The target is an RNA polymerase sigma factor from Candidatus Wolfebacteria.

Target sequence: MKNDTMNQASEQFKTMAARLKRGDIGAGEEAFTYFSPLLYRFFLARLTHRTIAEDLTQDVFFKIIAKIDTFDEEKGNFPGWIWQIARNTLIDHYRDKKEIAFADAGEGIEEIASAVDDVDQRMRVQNIMLAVHQLSEEEQELFSLRYVSDVSYKDMSGMLGRSESALRVAVHRLNIKVKDIIIES
Starting binder, 69 residues: DFKKRARFFLEIAERLIEKNPNIKKRRKLRKELKRLYIEFKEISESENDEENEEFLKKILRILYSLEKF

Folding the sequences together gives this model.
């Protein structure tokens, strides 16, 4: 069946979670290698400071290992569970009042834009990121997951508990908002 | 449990260091990891949560240096 690749990916995450609960070091290596860059880019897009993004990514991994025994791999979605930890870590950071004004930060936006080879496209990415920061927290989350961390709609569906079709509509609407902000005369 | 978490991260770091193709980076990080194992024996007897958290951060800093390359 042509769907075996998608089933393998889902089973891979279930297996990874079960192995982590047993203390399997290889599973720890796999989880770190897979999720670390996604989490880093997510925090970098939201907070725009390298050091803070690194610290929060570290905090998430502390929490994954501390809390893995509470994860129900039969009923739960492992990537979704990790992203809930990431969201809570971000919320806790905002409470600590260590937030630096986004307009002055620049570092994170520049790093995200530097992944683009073309100079004109780098400026476009910078303008998009500035527009995204004017959106609601939910919209910023959707943008960061979909476009900065390259999370598929299927995985976002599991992470956020919304259907893929609802997420596609929400992302389409936020793209229109971003376009409107940028195109203003 | 701090001891379990610290050992788990130390072992992950060891595996990733040995897989890194850069010989100079492997040698540098092996030295750093050896120092952390020595420190682990001393700190793991402490009940100071702040000290334990700072030790875990040192291990994770090694892991992140490997992730960036």
């Amino acid at each position: 069946m042509k769907n075996d690749t998608m089933n393998q990916a889902s089973e891979q995450f279930k297996t990874m979670a079960a192995r982590l609960k047993r203390g399997d070091i290889g599973a720890g290596e796999e989880a770190f290698t897979y999720f670390s860059p996604l989490l880093y880019r997510f925090f970098l897009a939201r907070l725009t400071h390298r050091t803070i993004a690194e610290d929060l990514t570290q905090d998430v991994f502390f929490k994954i290992i501390a809390k893995i025994d509470t994860f129900d791999e039969e009923k739960g979605n492992f990537p979704g569970w990790i992203w809930q930890i990431a969201r809570n870590t971000l919320i806790d950071h905002y409470r600590d009042k260590k937030e630096i004004a986004f307009a002055d930060a620049g570092e994170g936006i520049e790093e995200i834009a530097s992944a683009v080879d073309d100079v004109d496209q780098r400026m476009r990415v910078q303008n998009i990121m500035l527009a995204v920061h004017q959106l609601s927290e939910e919209e910023q989350e959707l943008f960061s997951l979909r476009y900065v961390s390259d999370v598929s709609y299927k995985d976002m569906s599991g992470m956020l508990g919304r259907s893929e079709s609802a997420l596609r509509v929400a992302v389409h609407r936020l793209n229109i908002k971003v376009k409107d902000i940028i195109i203003e005369s | 449990d701090f001891k379990k978490r610290a050992r788990f991260f130390l072992e992950i770091a060891e595996r990733l260091i040995e897989k890194n193709p850069n010989i100079k980076k492997r040698r540098k990080l092996r030295k750093e990891l050896k120092r952390l194992y020595i420190e682990f024996k001393e700190i793991s007897e402490s009940e100071n949560d702040e000290e334990n958290e700072e030790f875990l951060k040192k291990i994770l800093r090694i892991l992140y240096s490997l992730e960036k390359f």

Every structure and every statement about binding here comes from computed predictions, not from measurement.

The first variant carries two edits, I12->V in helix 1 and Y64->L in helix 3, and it comes out ahead of the starting design in the prediction. Binder residue 12 sits against target G28 and E29; as valine it keeps G28 and touches I25 in place of E29. Y64 packs on target F32, T57 and Q58 and hydrogen-bonds to the backbone of Q58. L64 gives up that bond but holds all three packing contacts. A plausible reason for the gain is that a purely nonpolar side chain suits the space beside F32, though the two edits are not separated. Both enter the working design.

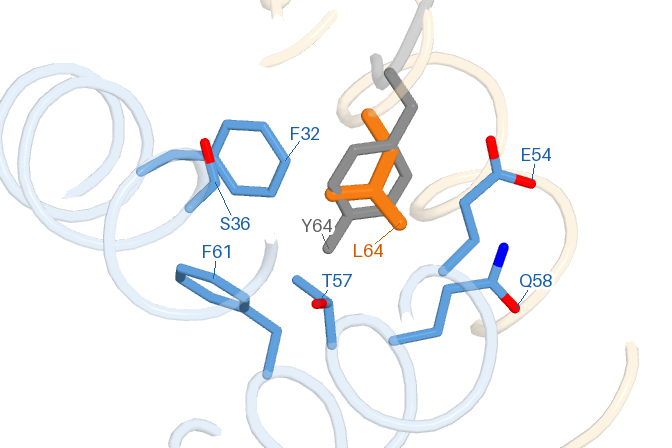
Close-up of Y64->L, with the old side chain in gray, the new one in orange and target residues F32, S36, E54, T57, Q58 and F61 in blue. Here and below, any dashes link polar atoms that lie close in one sampled model; the description keeps to bonds found in a majority of the models.

The next variant combines V12->E with L60->Y, and it is strongly disfavored by the calculation. In the working design, V12 lies on target I25 and G28, and L60, in helix 3, packs on target F62. With both edits the prediction no longer settles on a reliable placement of the binder, so there are no new contacts to compare. One likely factor is that E12 brings a negative charge to a small nonpolar site near target E29. The share due to Y60 is unknown, and the working design is unchanged.

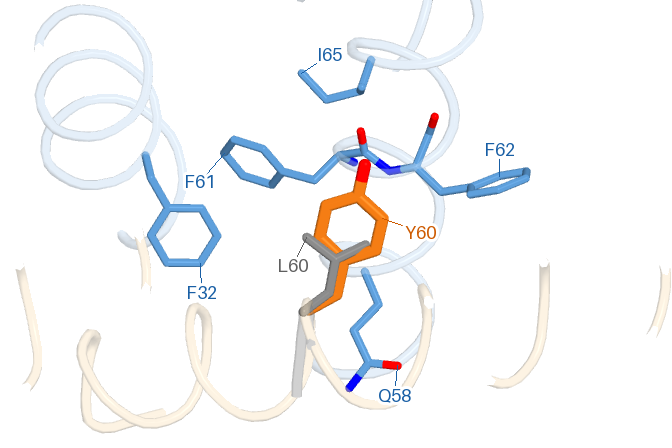
Close-up of L60->Y, with the variant laid onto the earlier design's pose and target residues F32, Q58, F61, F62 and I65 shown.

Three edits come together in the following variant: R5->I in helix 1, R61->Q in helix 3 and E67->V in the loop near the end of the chain. Predicted affinity increases. R5 rests on target I65 and A66; I5 keeps both and adds F62. V67 stays on target F32, as E67 did, and also reaches P37. Residue 61 makes only slight contact with target Q58 in either form. The gain probably reflects charged side chains giving way to nonpolar ones on nonpolar target surface, at position 5, position 67 or both. All three edits are carried forward.

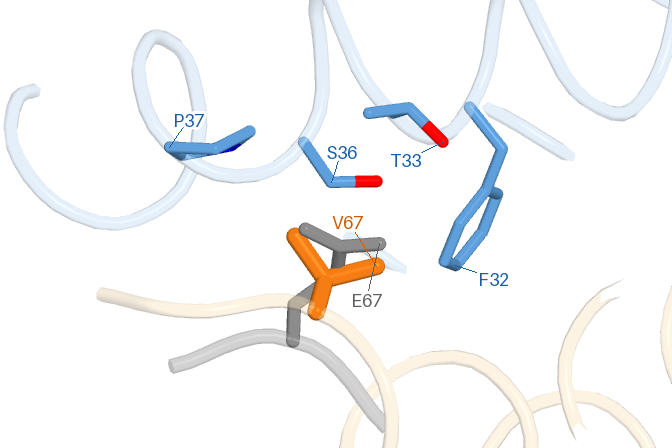
Close-up of E67->V, with target residues F32, T33, S36 and P37.

V12->I and L64->V make up the next variant, which comes out behind in the prediction. I12 touches the same target residues as V12, G28 and E29. V64 keeps target E54 and Q58 but loses F32, which L64 had covered. The shorter side chain may simply fill less space there, although the pairing leaves open whether I12 also costs something. The working design keeps V12 and L64.

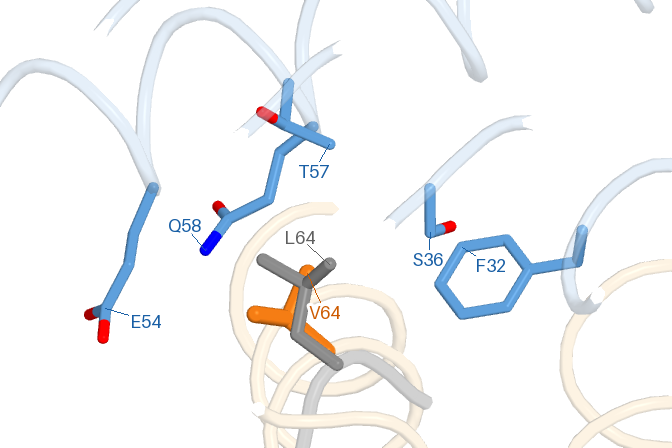
Close-up of L64->V, with target residues F32, S36, E54, T57 and Q58.

Next come F8->M in helix 1 and L60->M in helix 3, a pair that is expected to hurt. F8 packs on target G23, I25, G28 and I65, whereas M8 retains only G23 and I25. M60 moves the other way, adding target F32 and F62 to the Q58 contact of L60. Loss of the broad aromatic face at position 8 could outweigh what position 60 gains, but the edits were not tested apart. Neither is kept.

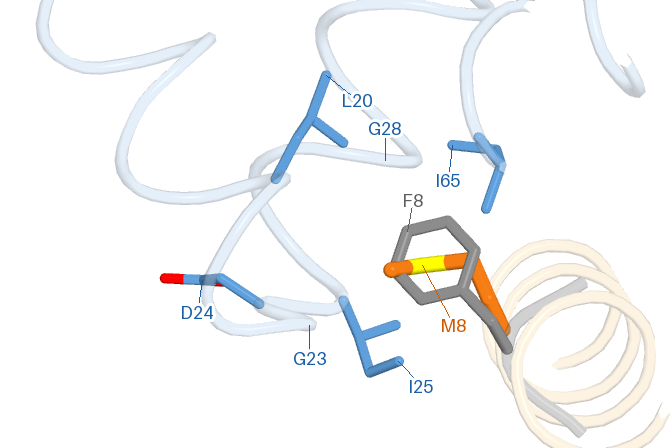
Close-up of F8->M, with target residues L20, G23, D24, I25, G28 and I65.

With L16->E in helix 1 and L63->Y in helix 3, predicted affinity decreases sharply. L16 packs on target E29 and L63 on target F32. As with the earlier E12 variant, the binder has no dependable predicted position, so the new side chains cannot be assigned contacts. E16 would put a negative charge where the leucine met the negatively charged E29, and repulsion is a reasonable suspect. The effect of Y63 cannot be separated from it, and the working design stands.

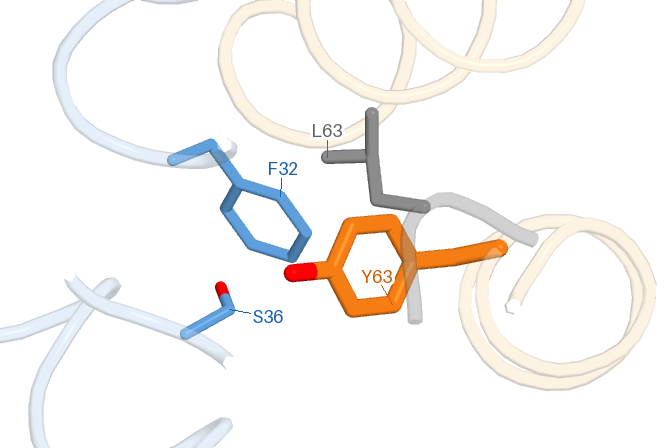
Close-up of L63->Y, with the variant laid onto the earlier design's pose and target residues F32 and S36 shown.

The variant with K57->Y and L64->Y, both in helix 3, is computed to be very unfavorable. Y57 brushes target D55 and Q58, little more than K57 does with Q58. At position 64 the change is larger: L64 packs on target F32, E54 and Q58, while Y64 packs only on T57. The bulkier, more polar tyrosine seems a poorer fit beside F32, though the loss of the lysine's positive charge near D55 may contribute. The working design remains as it was.

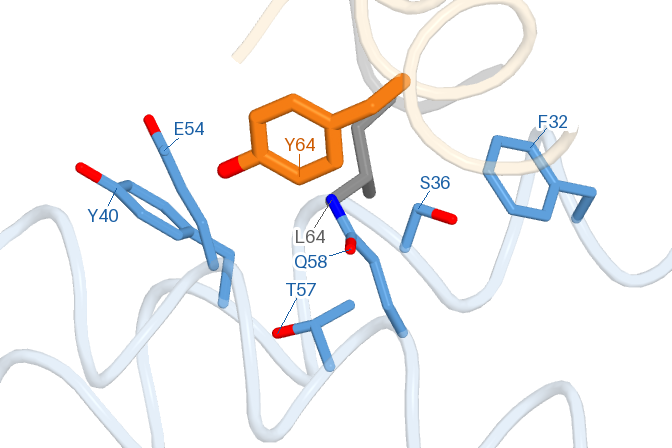
Close-up of L64->Y, with target residues F32, S36, Y40, E54, T57 and Q58.

L16->V, K19->M and K68->Y form the next variant, and the calculation places it far behind. V16 still packs on target E29. M19 also packs on E29, but the salt bridge that K19 makes with this residue is gone. Y68, in the terminal loop, touches target P37 as lightly as K68 did, and the neighboring F69 loses target S36. Losing the opposite charge at E29 is the clearest chemical cost, but three edits share the result. None is carried forward.

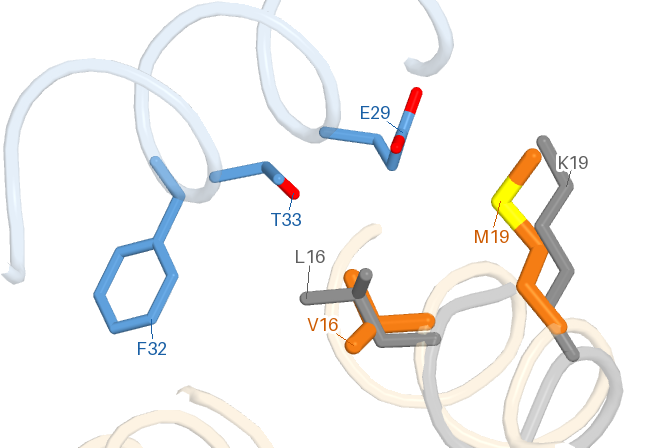
Close-up of L16->V and K19->M, with target residues E29, F32 and T33.

Another triple follows, I5->L and E11->T in helix 1 with F69->E in the loop, and it is heavily disfavored. L5 keeps target F62 and I65 but loses A66. T11 packs on target I25 just as E11 did. F69 lies on target S36, P37 and Y40, and E69 has no lasting contact with the target. K68 gains target Y40 and a salt bridge with E54, evidently without making up the deficit. Trading an aromatic ring for a charge at position 69 is the most visible loss, though not an isolated one. The working design does not change.

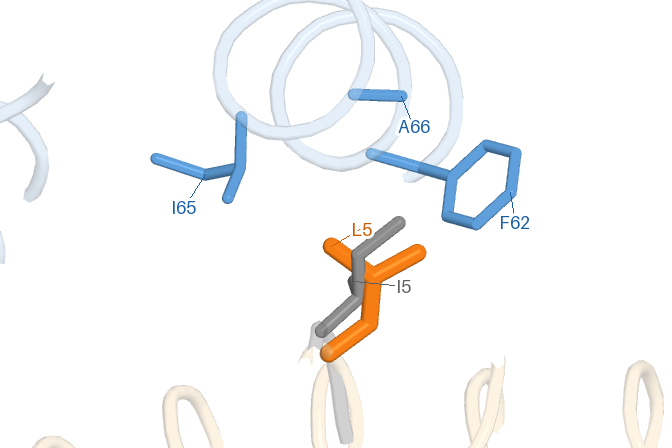
Close-up of I5->L, with target residues F62, I65 and A66.

F8->H, F9->L and E11->D, all in helix 1, give a variant that is predicted to be much weaker. H8 keeps target G23, I25 and I65 but drops G28. F9 packs on target F61, F62 and I65, while L9 only grazes I65. D11 still packs on I25. Two large aromatic side chains are replaced by a more polar one and a smaller one, which plausibly weakens the nonpolar contact, but the shares cannot be divided. F8, F9 and E11 all stay.

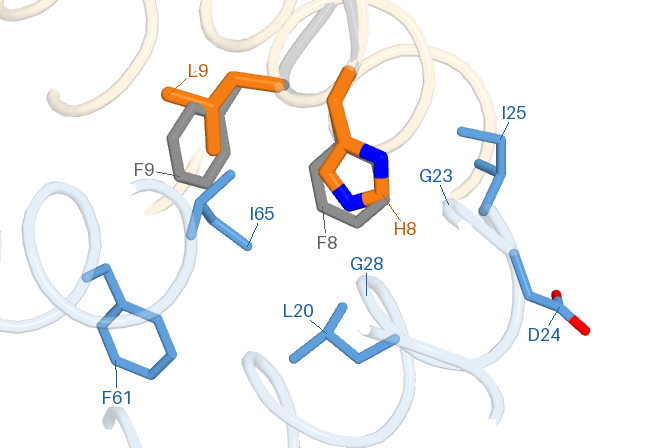
Close-up of F8->H and F9->L, with target residues L20, G23, D24, I25, G28, F61 and I65.

E53->Y and L56->I, both in helix 3, are the edits in the next variant, which is computed to be favorable. E53 has no steady contact in the working design; Y53 hydrogen-bonds to target D59 and packs on target F62. I56 stays on F62, as L56 did. K57, itself unedited, now forms salt bridges with target D55 and D59 and packs on Q58. Removing a negative charge near D59 probably helps, although the benefit belongs to the pair as tested. Both edits join the working design.

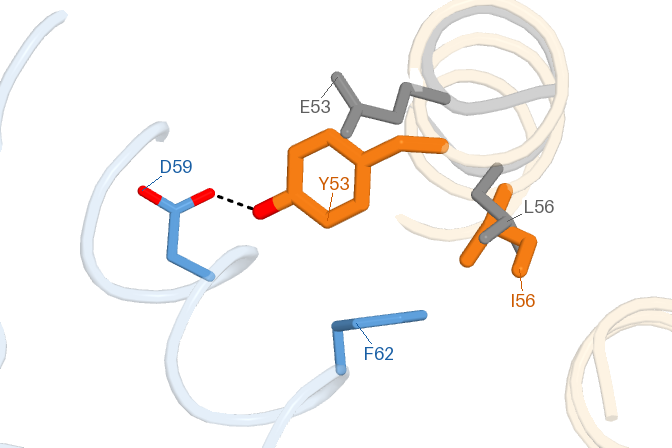
Close-up of E53->Y and L56->I, with target residues D59 and F62.

F2->L in helix 1, K28->A in helix 2 and K68->F in the loop are tested together, and predicted affinity is about level with the working design. L2 picks up target F62, which F2 does not touch, and F68 packs on target Y40. Residue 28 has no steady target contact in either form. The added contacts bring no visible gain, and nothing in them explains why. The working design stays in place.

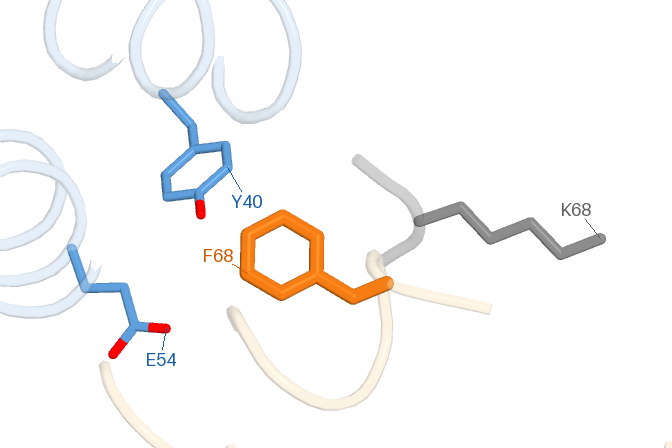
Close-up of K68->F, with target residues Y40 and E54.

For E18->D in helix 1 with L63->G in helix 3, the calculation again finds little difference. Residue 18 has no steady target contact before or after. G63 has almost no side chain and only skims target F32, on which L63 packs. L16 gains contact with F32, which may partly offset this, while V12 loses E29. The working design keeps E18 and L63.

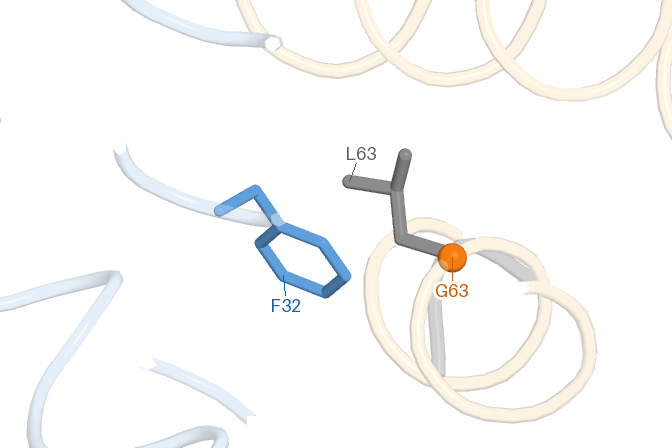
Close-up of L63->G, with target residue F32.

I5->M and L64->V produce a variant that neither gains nor loses appreciably in the prediction. M5 packs on target F62, I65 and A66, exactly as I5 does. V64 this time keeps target F32 along with E54 and Q58, and adds T57; V12 loses E29. Retaining F32 may be why valine costs less here than in its earlier pairing with I12. No edit is adopted.

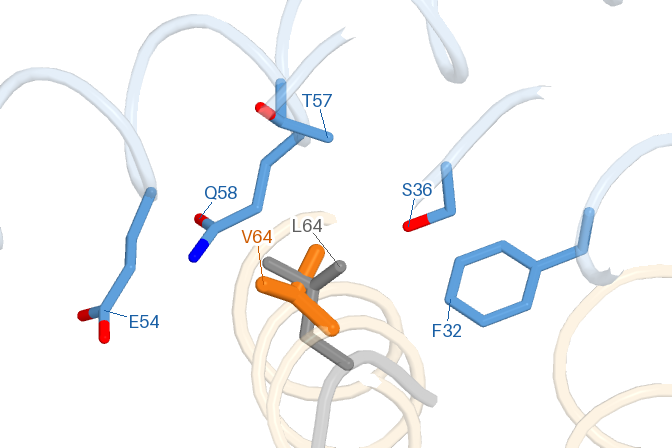
Close-up of L64->V, with target residues F32, S36, E54, T57 and Q58.

L16->I in helix 1 and K68->F in the loop also leave the prediction about where it was. I16 packs on target E29 like L16, and F68 packs on target P37 and Y40. R15 gains contact with target G26 and E29. One nonpolar side chain for another of equal size at position 16 is a mild change, and the extra loop contacts do not register as a benefit. The working design is kept.

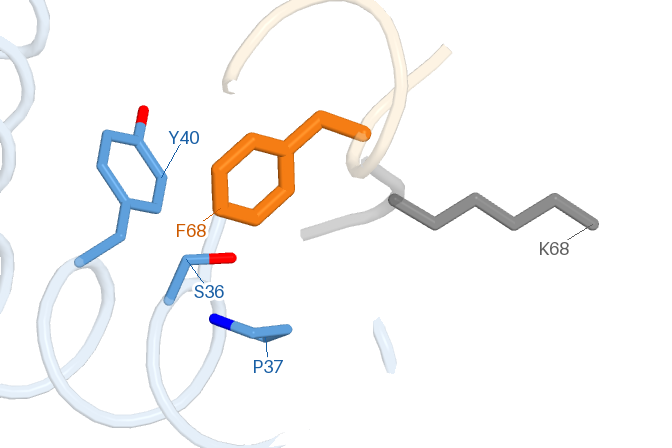
Close-up of K68->F, with target residues S36, P37 and Y40.

The best design overall is therefore the working design formed when Y53 and I56 were added. It carries I5, V12, Y53, I56, Q61, L64 and V67, and is predicted to bind far better than the start.

Best design: DFKKIARFFLEVAERLIEKNPNIKKRRKLRKELKRLYIEFKEISESENDEENYEFIKKILQILLSLVKF

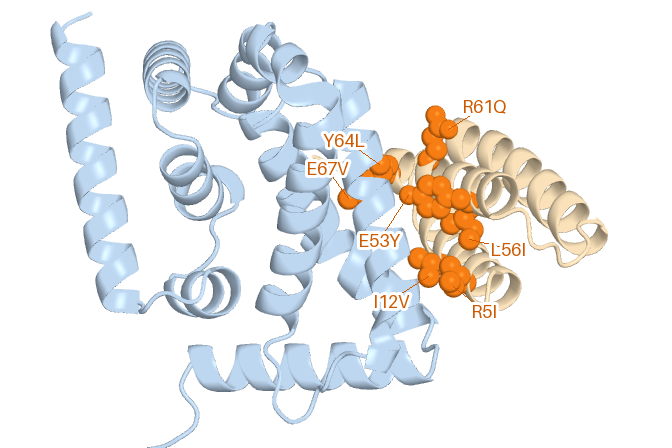
The whole complex, with the target in pale blue, the binder in pale orange and the side chains that differ from the start as orange spheres.

The predictions favor a binder that lays two nonpolar helix faces on this target and places charge only where it is answered. In helix 1, F8 and F9 cover target G23, I25, G28, F62 and I65, and the variants that replaced them fell behind. Position 5 favors a nonpolar side chain; isoleucine and methionine both look acceptable. Position 12 suits a small aliphatic one, and position 16 an aliphatic one. K19 and R15 answer target E29 with positive charge.

In helix 3, position 64 favors leucine beside target F32, with valine less certain and tyrosine poorer. L60 and I56 pack on target F62, while L63 seems less critical, since glycine there made little difference. Y53 and K57 suit the acidic patch at target D55 and D59. In the loop, V67 and F69 supply nonpolar contact near target F32, P37 and Y40, and an aromatic residue at 68 adds no clear benefit.

What to avoid, as far as combined edits allow a judgment, is negative charge at positions 12, 16 and 69, loss of the positive charge at 19, and smaller or more polar replacements for F8 and F9.